The target is an AlpA family transcriptional regulator from Morganellaceae.

Target sequence: MLIRKVEIENKDDINQEVAMKKETNLLVDMKYITECTKMTDKWFYALIKKGQFPKPIKLGRSSRWWLSDIHDWISSQQEGARHD

Starting minibinder sequence: QQEQETEEERRARRRALQEEMMEEALSNFQEFQEEFRADIEKRKKKAKKAGKKEAKEAEEELEADLQQFQQVSQQLMQQIQQRVQQAVQQIMQQ

Backbone model:
Amino acid sequence: MLIRKVEIENKDDINQEVAMKKETNLLVDMKYITECTKMTDKWFYALIKKGQFPKPIKLGRSSRWWLSDIHDWISSQQEGARHD
Amino acid sequence: QQEQETEEERRARRRALQEEMMEEALSNFQEFQEEFRADIEKRKKKAKKAGKKEAKEAEEELEADLQQFQQVSQQLMQQIQQRVQQAVQQIMQQ
């Protein structure tokens, strides 16, 4: 019983970590970013022009970002606001 | 603690994690590639209806974008593989 509980807990921890690590391997588009942040695409393109948002990965006219870079950017904005 | 995992069980768990993460990342990446290919097909059809000068300019842009596609796709494939390998390693080191 005790051993079984520890194994279940470890599997749950691994599953949670797997979900978090999957995000580091995914590419997202501007639609995802605007839905996630509730900001407009024009707002983000202005930030890109200023060098204040991760540059897109481009294939022709399509753009993607690493999801982990977006999460890092969001965290840096929230951390700065809380400390200021 | 917990009942220790055998070496064979650990290798199977590592393989399963890598396969799952690669499958999801590749499916996501393929969606990006499919969007590009659809755009290229649309632009080819538009170029066939254009005048001589416009068609030539469109063909030059298409060729450049196709070369970019090959280079970027190779780079992204390598990055996905590296990111998955690193994530699996980090999880398995716990």

All structures and binding effects described here come from computation, not from measurement.

The Gln1→Leu + Arg43→Gln variant is dropped, as it is predicted to bind worse than the reference (the best design so far, here the starting binder). Binder position 1 makes no stable contact in either form. Arg43 rests against target Arg61 despite their shared charge, whereas Gln43 does not. The binder also shifts, losing its Glu20 salt bridge to target Lys22.

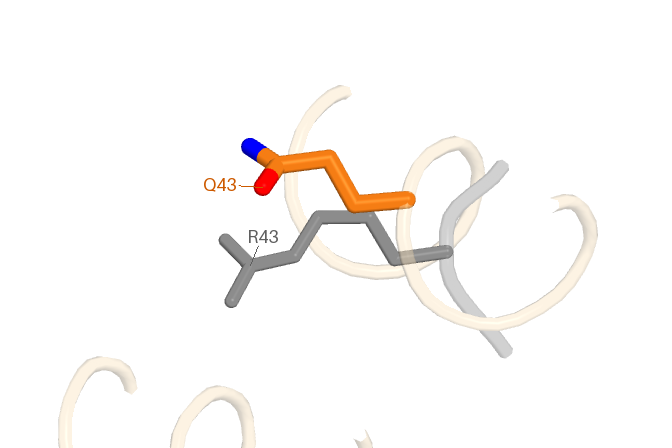
Arg43→Gln, with the old binder overlaid on the new pose, the old side chain gray and the new one orange; target residues, blue in other close-ups, are too distant to appear. Only one of the repeated predictions is pictured each time, with dashes for its possible hydrogen bonds; only those that persist from model to model count as bonds in the text.

For Met21→Asp + Asn28→Ile, the prediction is much weaker binding. In the reference, Met21 lies against target Lys21 and Lys22, while Asn28 hydrogen-bonds to the backbone of target Leu27. An isoleucine side chain cannot form that bond, but the variant has no reliable pose, so the cause is uncertain.

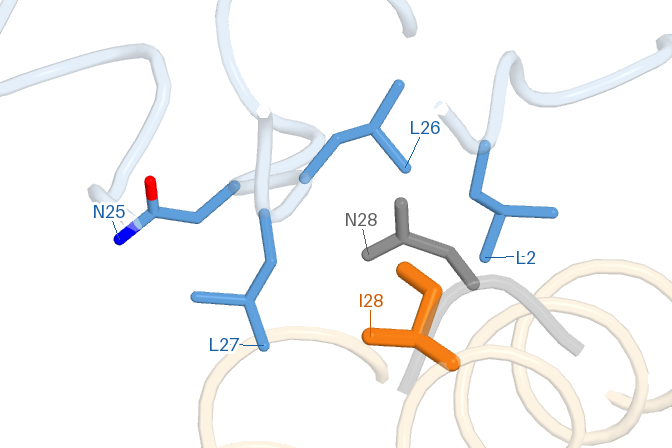
Asn28→Ile, with target Asn25, Leu26 and Leu27.

Compared with the reference, Phe36→Leu + Leu76→Val ranks far lower for predicted binding. Leu36 keeps the contact with target Leu59 but exchanges Gly60 for Ser62, and Val76 still meets target Ile57 and Trp66. Binder Phe32 loses target Ile57 and Ser63. Looser hydrophobic packing is plausible, although this variant cannot separate the two mutations.

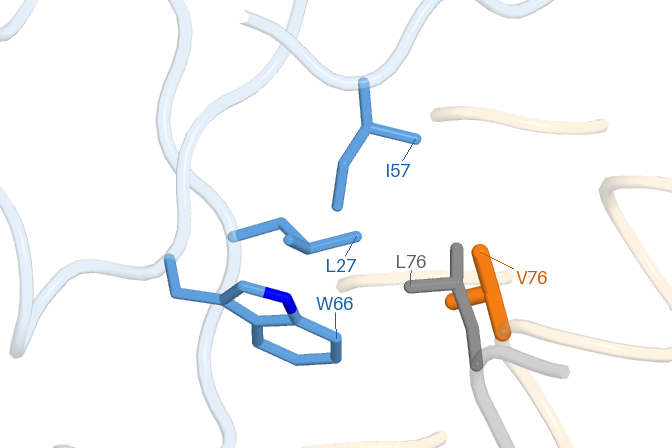
Leu76→Val, with target Leu27, Ile57 and Trp66.

Against the target, Asn28→Trp + Ile80→Leu is predicted to perform far worse than the reference. A bulky ring replaces the amide bonded to the target Leu27 backbone, and the side chain resting on target Trp66 changes shape. Either could disturb the fit, but no dependable model of the complex emerges.

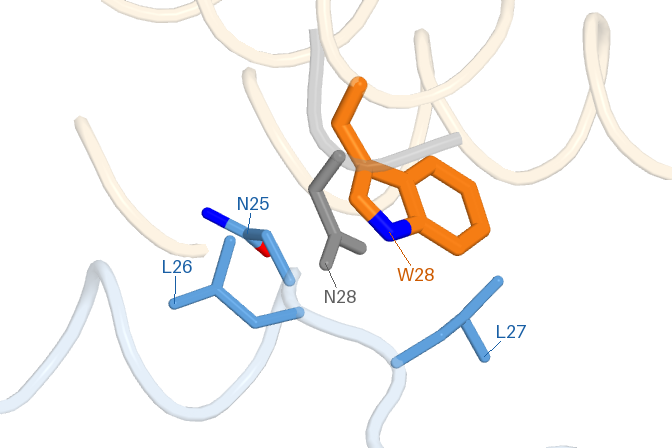
Asn28→Trp overlaid on the earlier pose, with target Asn25, Leu26 and Leu27.

Introducing Arg43→Gln + Gln79→Leu strongly disfavors modelled binding. Gln43 replaces the like-charge contact with target Arg61 by a hydrogen bond, while Leu79 stays against target Trp66 but gives up its hydrogen bond. Binder Phe32 also loses target Ile57 and Ser62. These mixed changes do not clearly explain so large a decline.

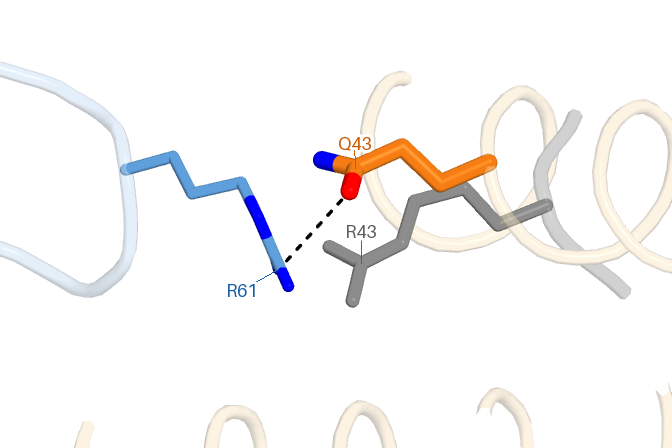
Arg43→Gln beside target Arg61, with the old binder overlaid on the new pose.

The Glu35→Lys + Gln79→Glu variant is set aside, with weaker predicted binding. Binder Glu35 forms a salt bridge with target Arg64 and a hydrogen bond with target Ser62; Lys35 loses both and only grazes the surface. Glu79 keeps its packing against target Trp66 without the hydrogen bond. Reversing the charge beside an arginine is the likelier cause.

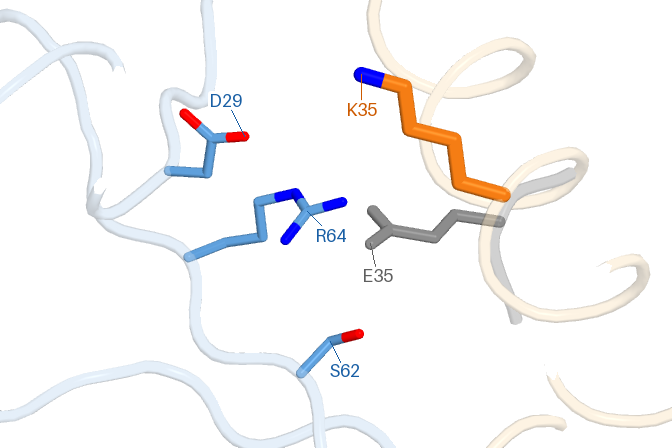
Glu35→Lys, with target Asp29, Ser62 and Arg64.

For Leu17→His + Asp39→Asn, the computed result is much poorer binding. In the reference, Leu17 only brushes target Val18, and Asp39 is similarly peripheral to target Arg61. The variant cannot be placed reliably, and such faint contacts do not account for the loss.

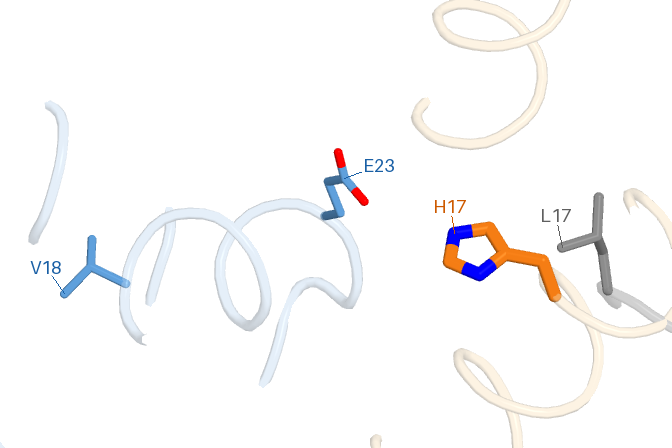
Leu17→His, with target Val18 and Glu23.

Relative to the reference, Phe32→Trp + Leu76→Val ranks higher for predicted binding. Binder Phe32 lies against target Ile57, Leu59, Ser62, Ser63 and Arg64. The larger Trp32 extends to target Leu27 and Lys58 and hydrogen-bonds to Ser62, suggesting that an indole covers these strands more fully. Val76 retains target Ile57 and Trp66, and its own contribution is unresolved. Both mutations enter the reference.

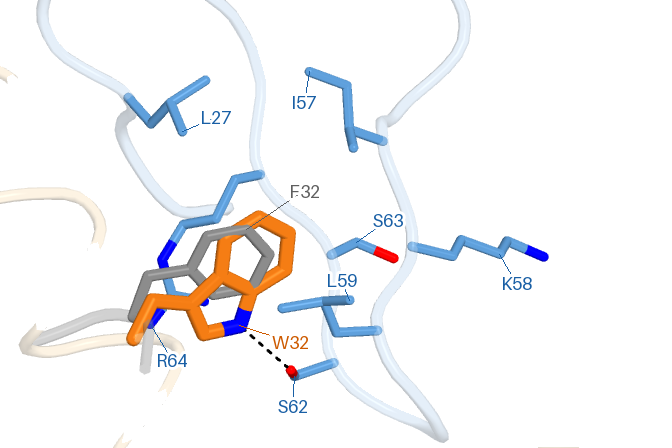
Phe32→Trp, with target Leu27, Ile57, Lys58, Leu59, Ser62, Ser63 and Arg64.

The Met21→Tyr + Val72→Thr variant is expected to perform on par with the reference, which is retained. Binder Met21 now touches target Lys22, whereas Tyr21 also reaches Lys21 and Val18 and bonds to the Val18 backbone. Thr72 meets target Leu59 as valine does. The added contacts bring no net gain.

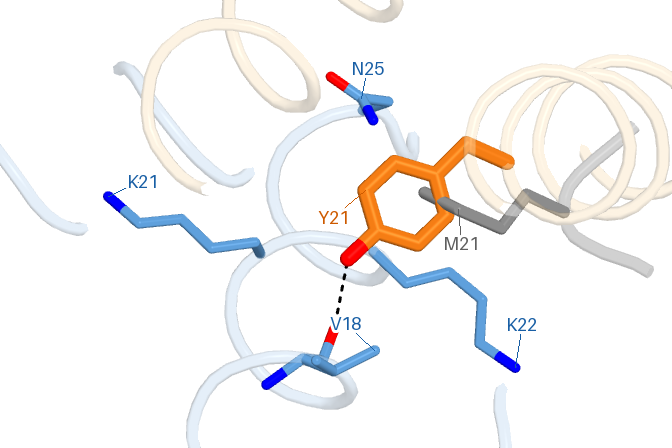
Met21→Tyr, with target Val18, Lys21, Lys22 and Asn25.

At the interface, Trp32→Tyr + Val84→Asp strongly disfavors predicted binding, and no trustworthy pose results. Tyrosine may cover the target strands less well than tryptophan, while Asp84 places a charge where valine lies against target Asn25. Neither effect is isolated.

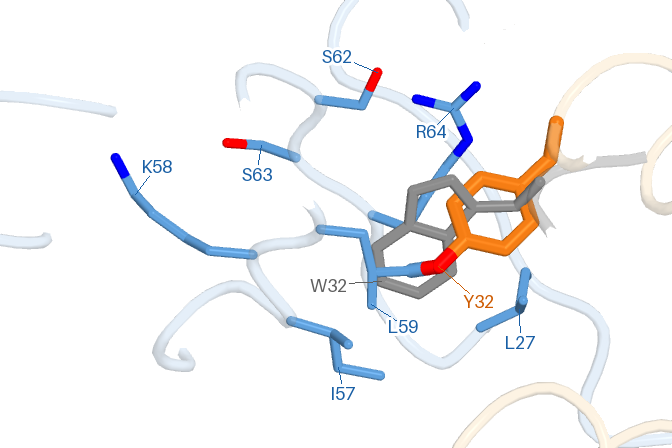
Trp32→Tyr, with target Leu27, Ile57 to Leu59 and Ser62 to Arg64.

The Leu17→Ala + Phe36→Leu variant is discarded, since it is predicted to bind far worse. Binder position 17 only skims target Val18 before and after, while Leu36 keeps target Leu59 but loses Gly60. Both variants carrying Leu36 so far decline sharply, suggesting that the flat phenylalanine ring suits the surface around this glycine.

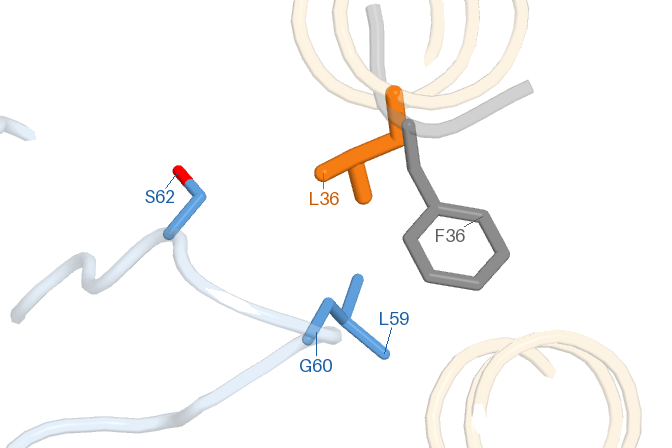
Phe36→Leu, with target Leu59, Gly60 and Ser62.

For Ala25→Leu + Gln68→Thr, the prediction is stronger binding. Leu25 presents a larger side chain than alanine to target Asn25, while Thr68 gives up a hydrogen bond to the target Gly60 backbone and leaves the interface. Binder Leu17 and Glu24 gain packing against target Val18 and Lys22, respectively, and binder Arg83 gains a hydrogen bond to Asn25. A closer fit along this target helix may outweigh the lost bond. Both mutations are carried forward.

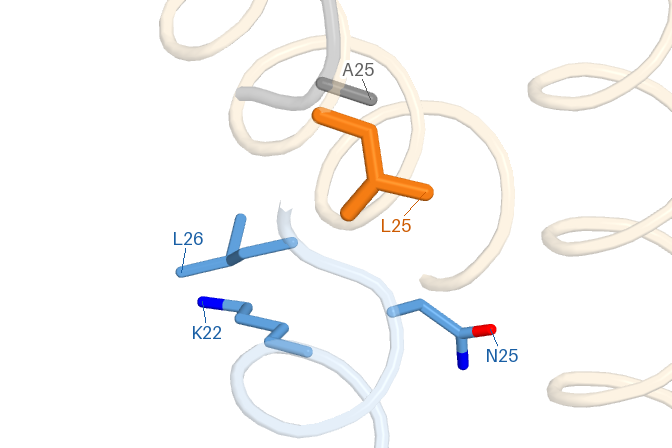
Ala25→Leu, with target Lys22, Asn25 and Leu26.

Benchmarked against the new reference, Gln1→Ser + Val72→Thr ranks about equally for computed binding and is not adopted. Binder position 1 remains free of stable contacts. Threonine resembles valine in size and branching, which probably lets it preserve the packing against target Leu59.

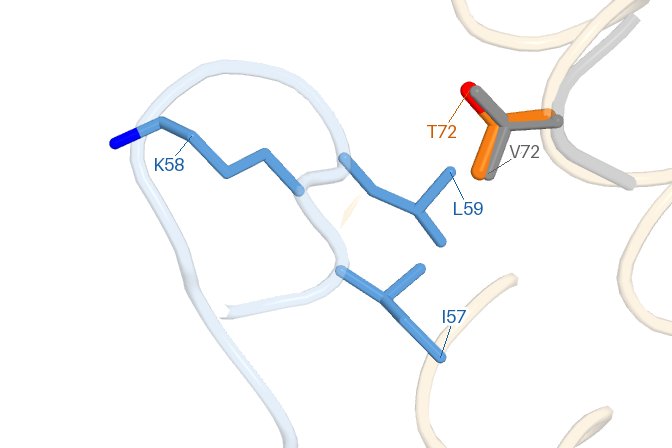
Val72→Thr, with target Ile57, Lys58 and Leu59.

Against the target, Gln1→Ser + Leu25→Ser is predicted to perform worse than the reference. Ser25 hydrogen-bonds to target Asn25 in place of leucine's packing, and binder Leu17, Met21 and Glu24 lose packing against target Val18, Lys21 and Lys22. Because Ser1 makes no stable contact and is tolerated in the preceding variant, the smaller, polar residue at 25 is probably responsible.

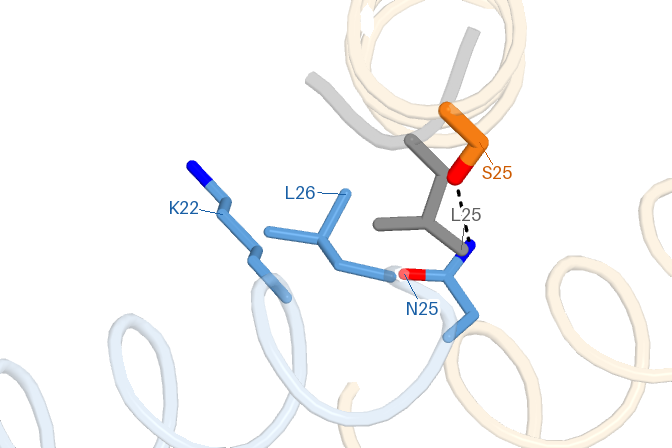
Leu25→Ser, with target Lys22, Asn25 and Leu26.

Introducing Glu20→Arg + Glu61→Lys heavily disfavors modelled binding. The two glutamates form salt bridges with target Lys22 and Arg61, respectively. Arg20 only grazes target Ile14 and Asn15, and Lys61 finds no lasting partner. The loss is consistent with a preference for acidic groups opposite these basic residues.

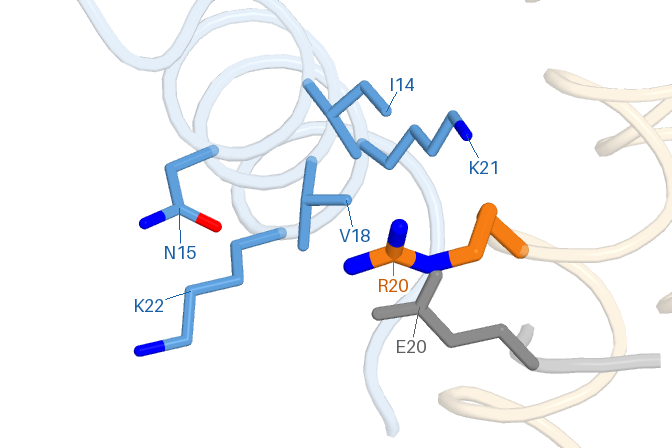
Glu20→Arg, with target Ile14, Asn15, Val18, Lys21 and Lys22.

The Phe29→Glu + Arg83→Met variant is rejected, with far weaker predicted binding. In the reference, Phe29 covers target Leu27 and Leu59, while Arg83 hydrogen-bonds to target Asn25 and Ser68 and lies against Trp66. Glu29 instead bonds to the target Leu26 backbone, Met83 scarcely reaches the target, and the binder shifts. Losing the hydrophobic cover, the polar anchor or both could explain this.

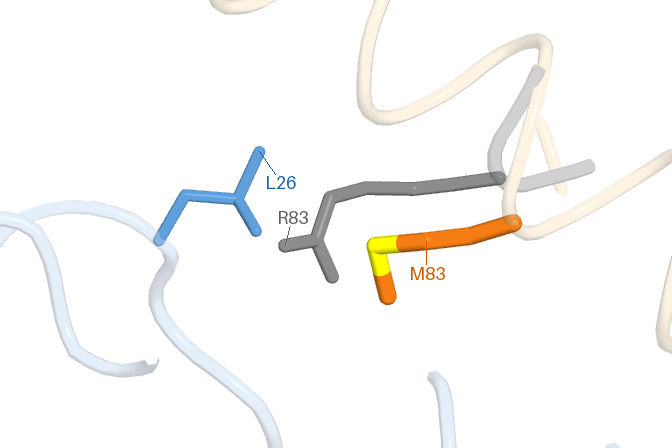
Arg83→Met near target Leu26, with the old binder overlaid on the new pose.

For Glu3→Ala + Gln79→Glu, predicted binding is about the same, and the reference stands. Binder position 3 has no stable contact in either form, and Glu79 stays against target Trp66 without glutamine's hydrogen bond. That bond appears dispensable here, which further implicates Lys35 in the earlier pairing with Glu79, although the reference has since changed.

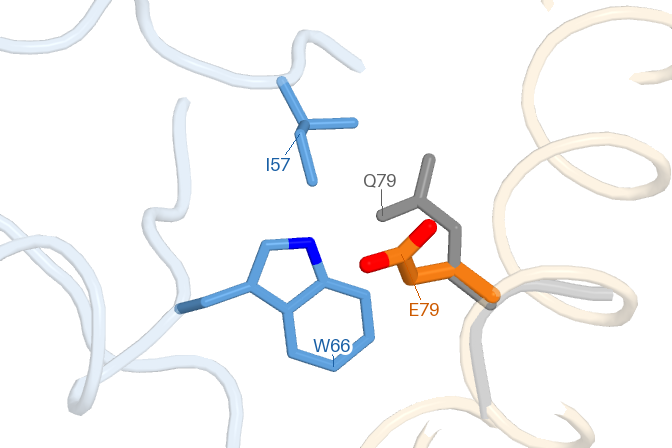
Gln79→Glu, with target Ile57 and Trp66.

Compared with the reference, Gln33→Met + Arg83→Tyr ranks far lower for predicted binding. Met33 loses a marginal contact with target Leu59, and binder Phe29 also loses that leucine. Tyr83 hydrogen-bonds to target Thr24 and the Lys21 backbone, but gives up arginine's bonds to Asn25 and Ser68 and its packing against Trp66. The new bonds apparently do not compensate.

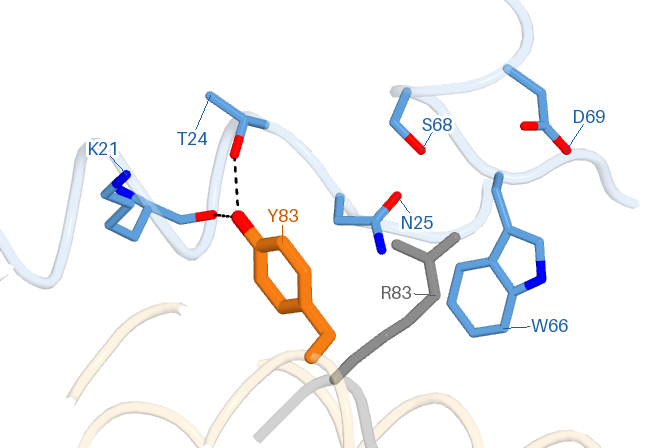
Arg83→Tyr, with target Lys21, Thr24, Asn25, Trp66 and Ser68.

The Ile80→Asn + Ala87→Met variant is expected to perform far worse than the reference. Asn80 remains against target Trp66 and adds a hydrogen bond to Asn25, while position 87 moves from target Lys21 to Thr24 and Asn25. Binder Glu20, Phe29 and Trp32 each lose some packing. A polar amide may suit the target's indole poorly, or the longer methionine may disturb the fit.

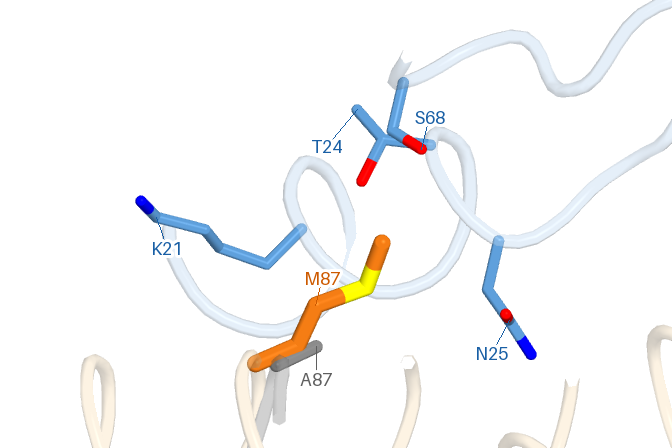
Ala87→Met near target Lys21, Thr24, Asn25 and Ser68, with the old binder overlaid on the new pose.

The best design overall carries Ala25→Leu + Phe32→Trp + Gln68→Thr + Leu76→Val. It is predicted to bind better than the starting binder, and its interface is modelled with confidence.

Final sequence: QQEQETEEERRARRRALQEEMMEELLSNFQEWQEEFRADIEKRKKKAKKAGKKEAKEAEEELEADLQTFQQVSQQVMQQIQQRVQQAVQQIMQQ

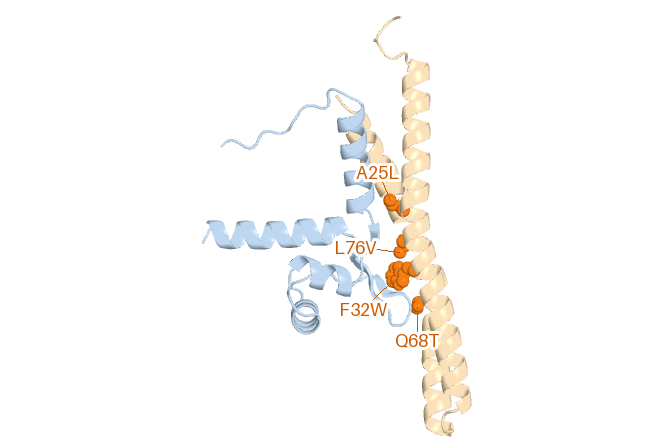
The final complex, with the target pale blue, the binder pale orange and side chains that differ from the start shown as orange spheres.

For this target, the predictions favor aromatic cover over Leu27, Ile57, Leu59 and Gly60, supplied by Phe29, Trp32 and Phe36 on the binder's first helix. On its second helix, Phe69, Val72, Val76 and Ile80 continue the hydrophobic surface across target Leu59, Ile57 and Trp66, with threonine tolerated at 72. Against target Asn25, leucine at binder position 25 appears preferable to a small residue.

Around this core, the favored polar residues are Asn28, bonded to the target Leu27 backbone, and Arg83, which links target Asn25, Trp66 and Ser68. Acidic side chains at binder positions 20, 35 and 61 pair with target Lys22, Arg64 and Arg61, respectively.

The predictions argue against reversing those charges, shrinking Phe36, replacing Asn28 or Arg83, and placing polar or charged groups at binder positions 29, 80 and 84. Because every variant combines two mutations, these preferences remain inferences. An added hydrogen bond is no assurance of better predicted binding, particularly when packing is lost with it.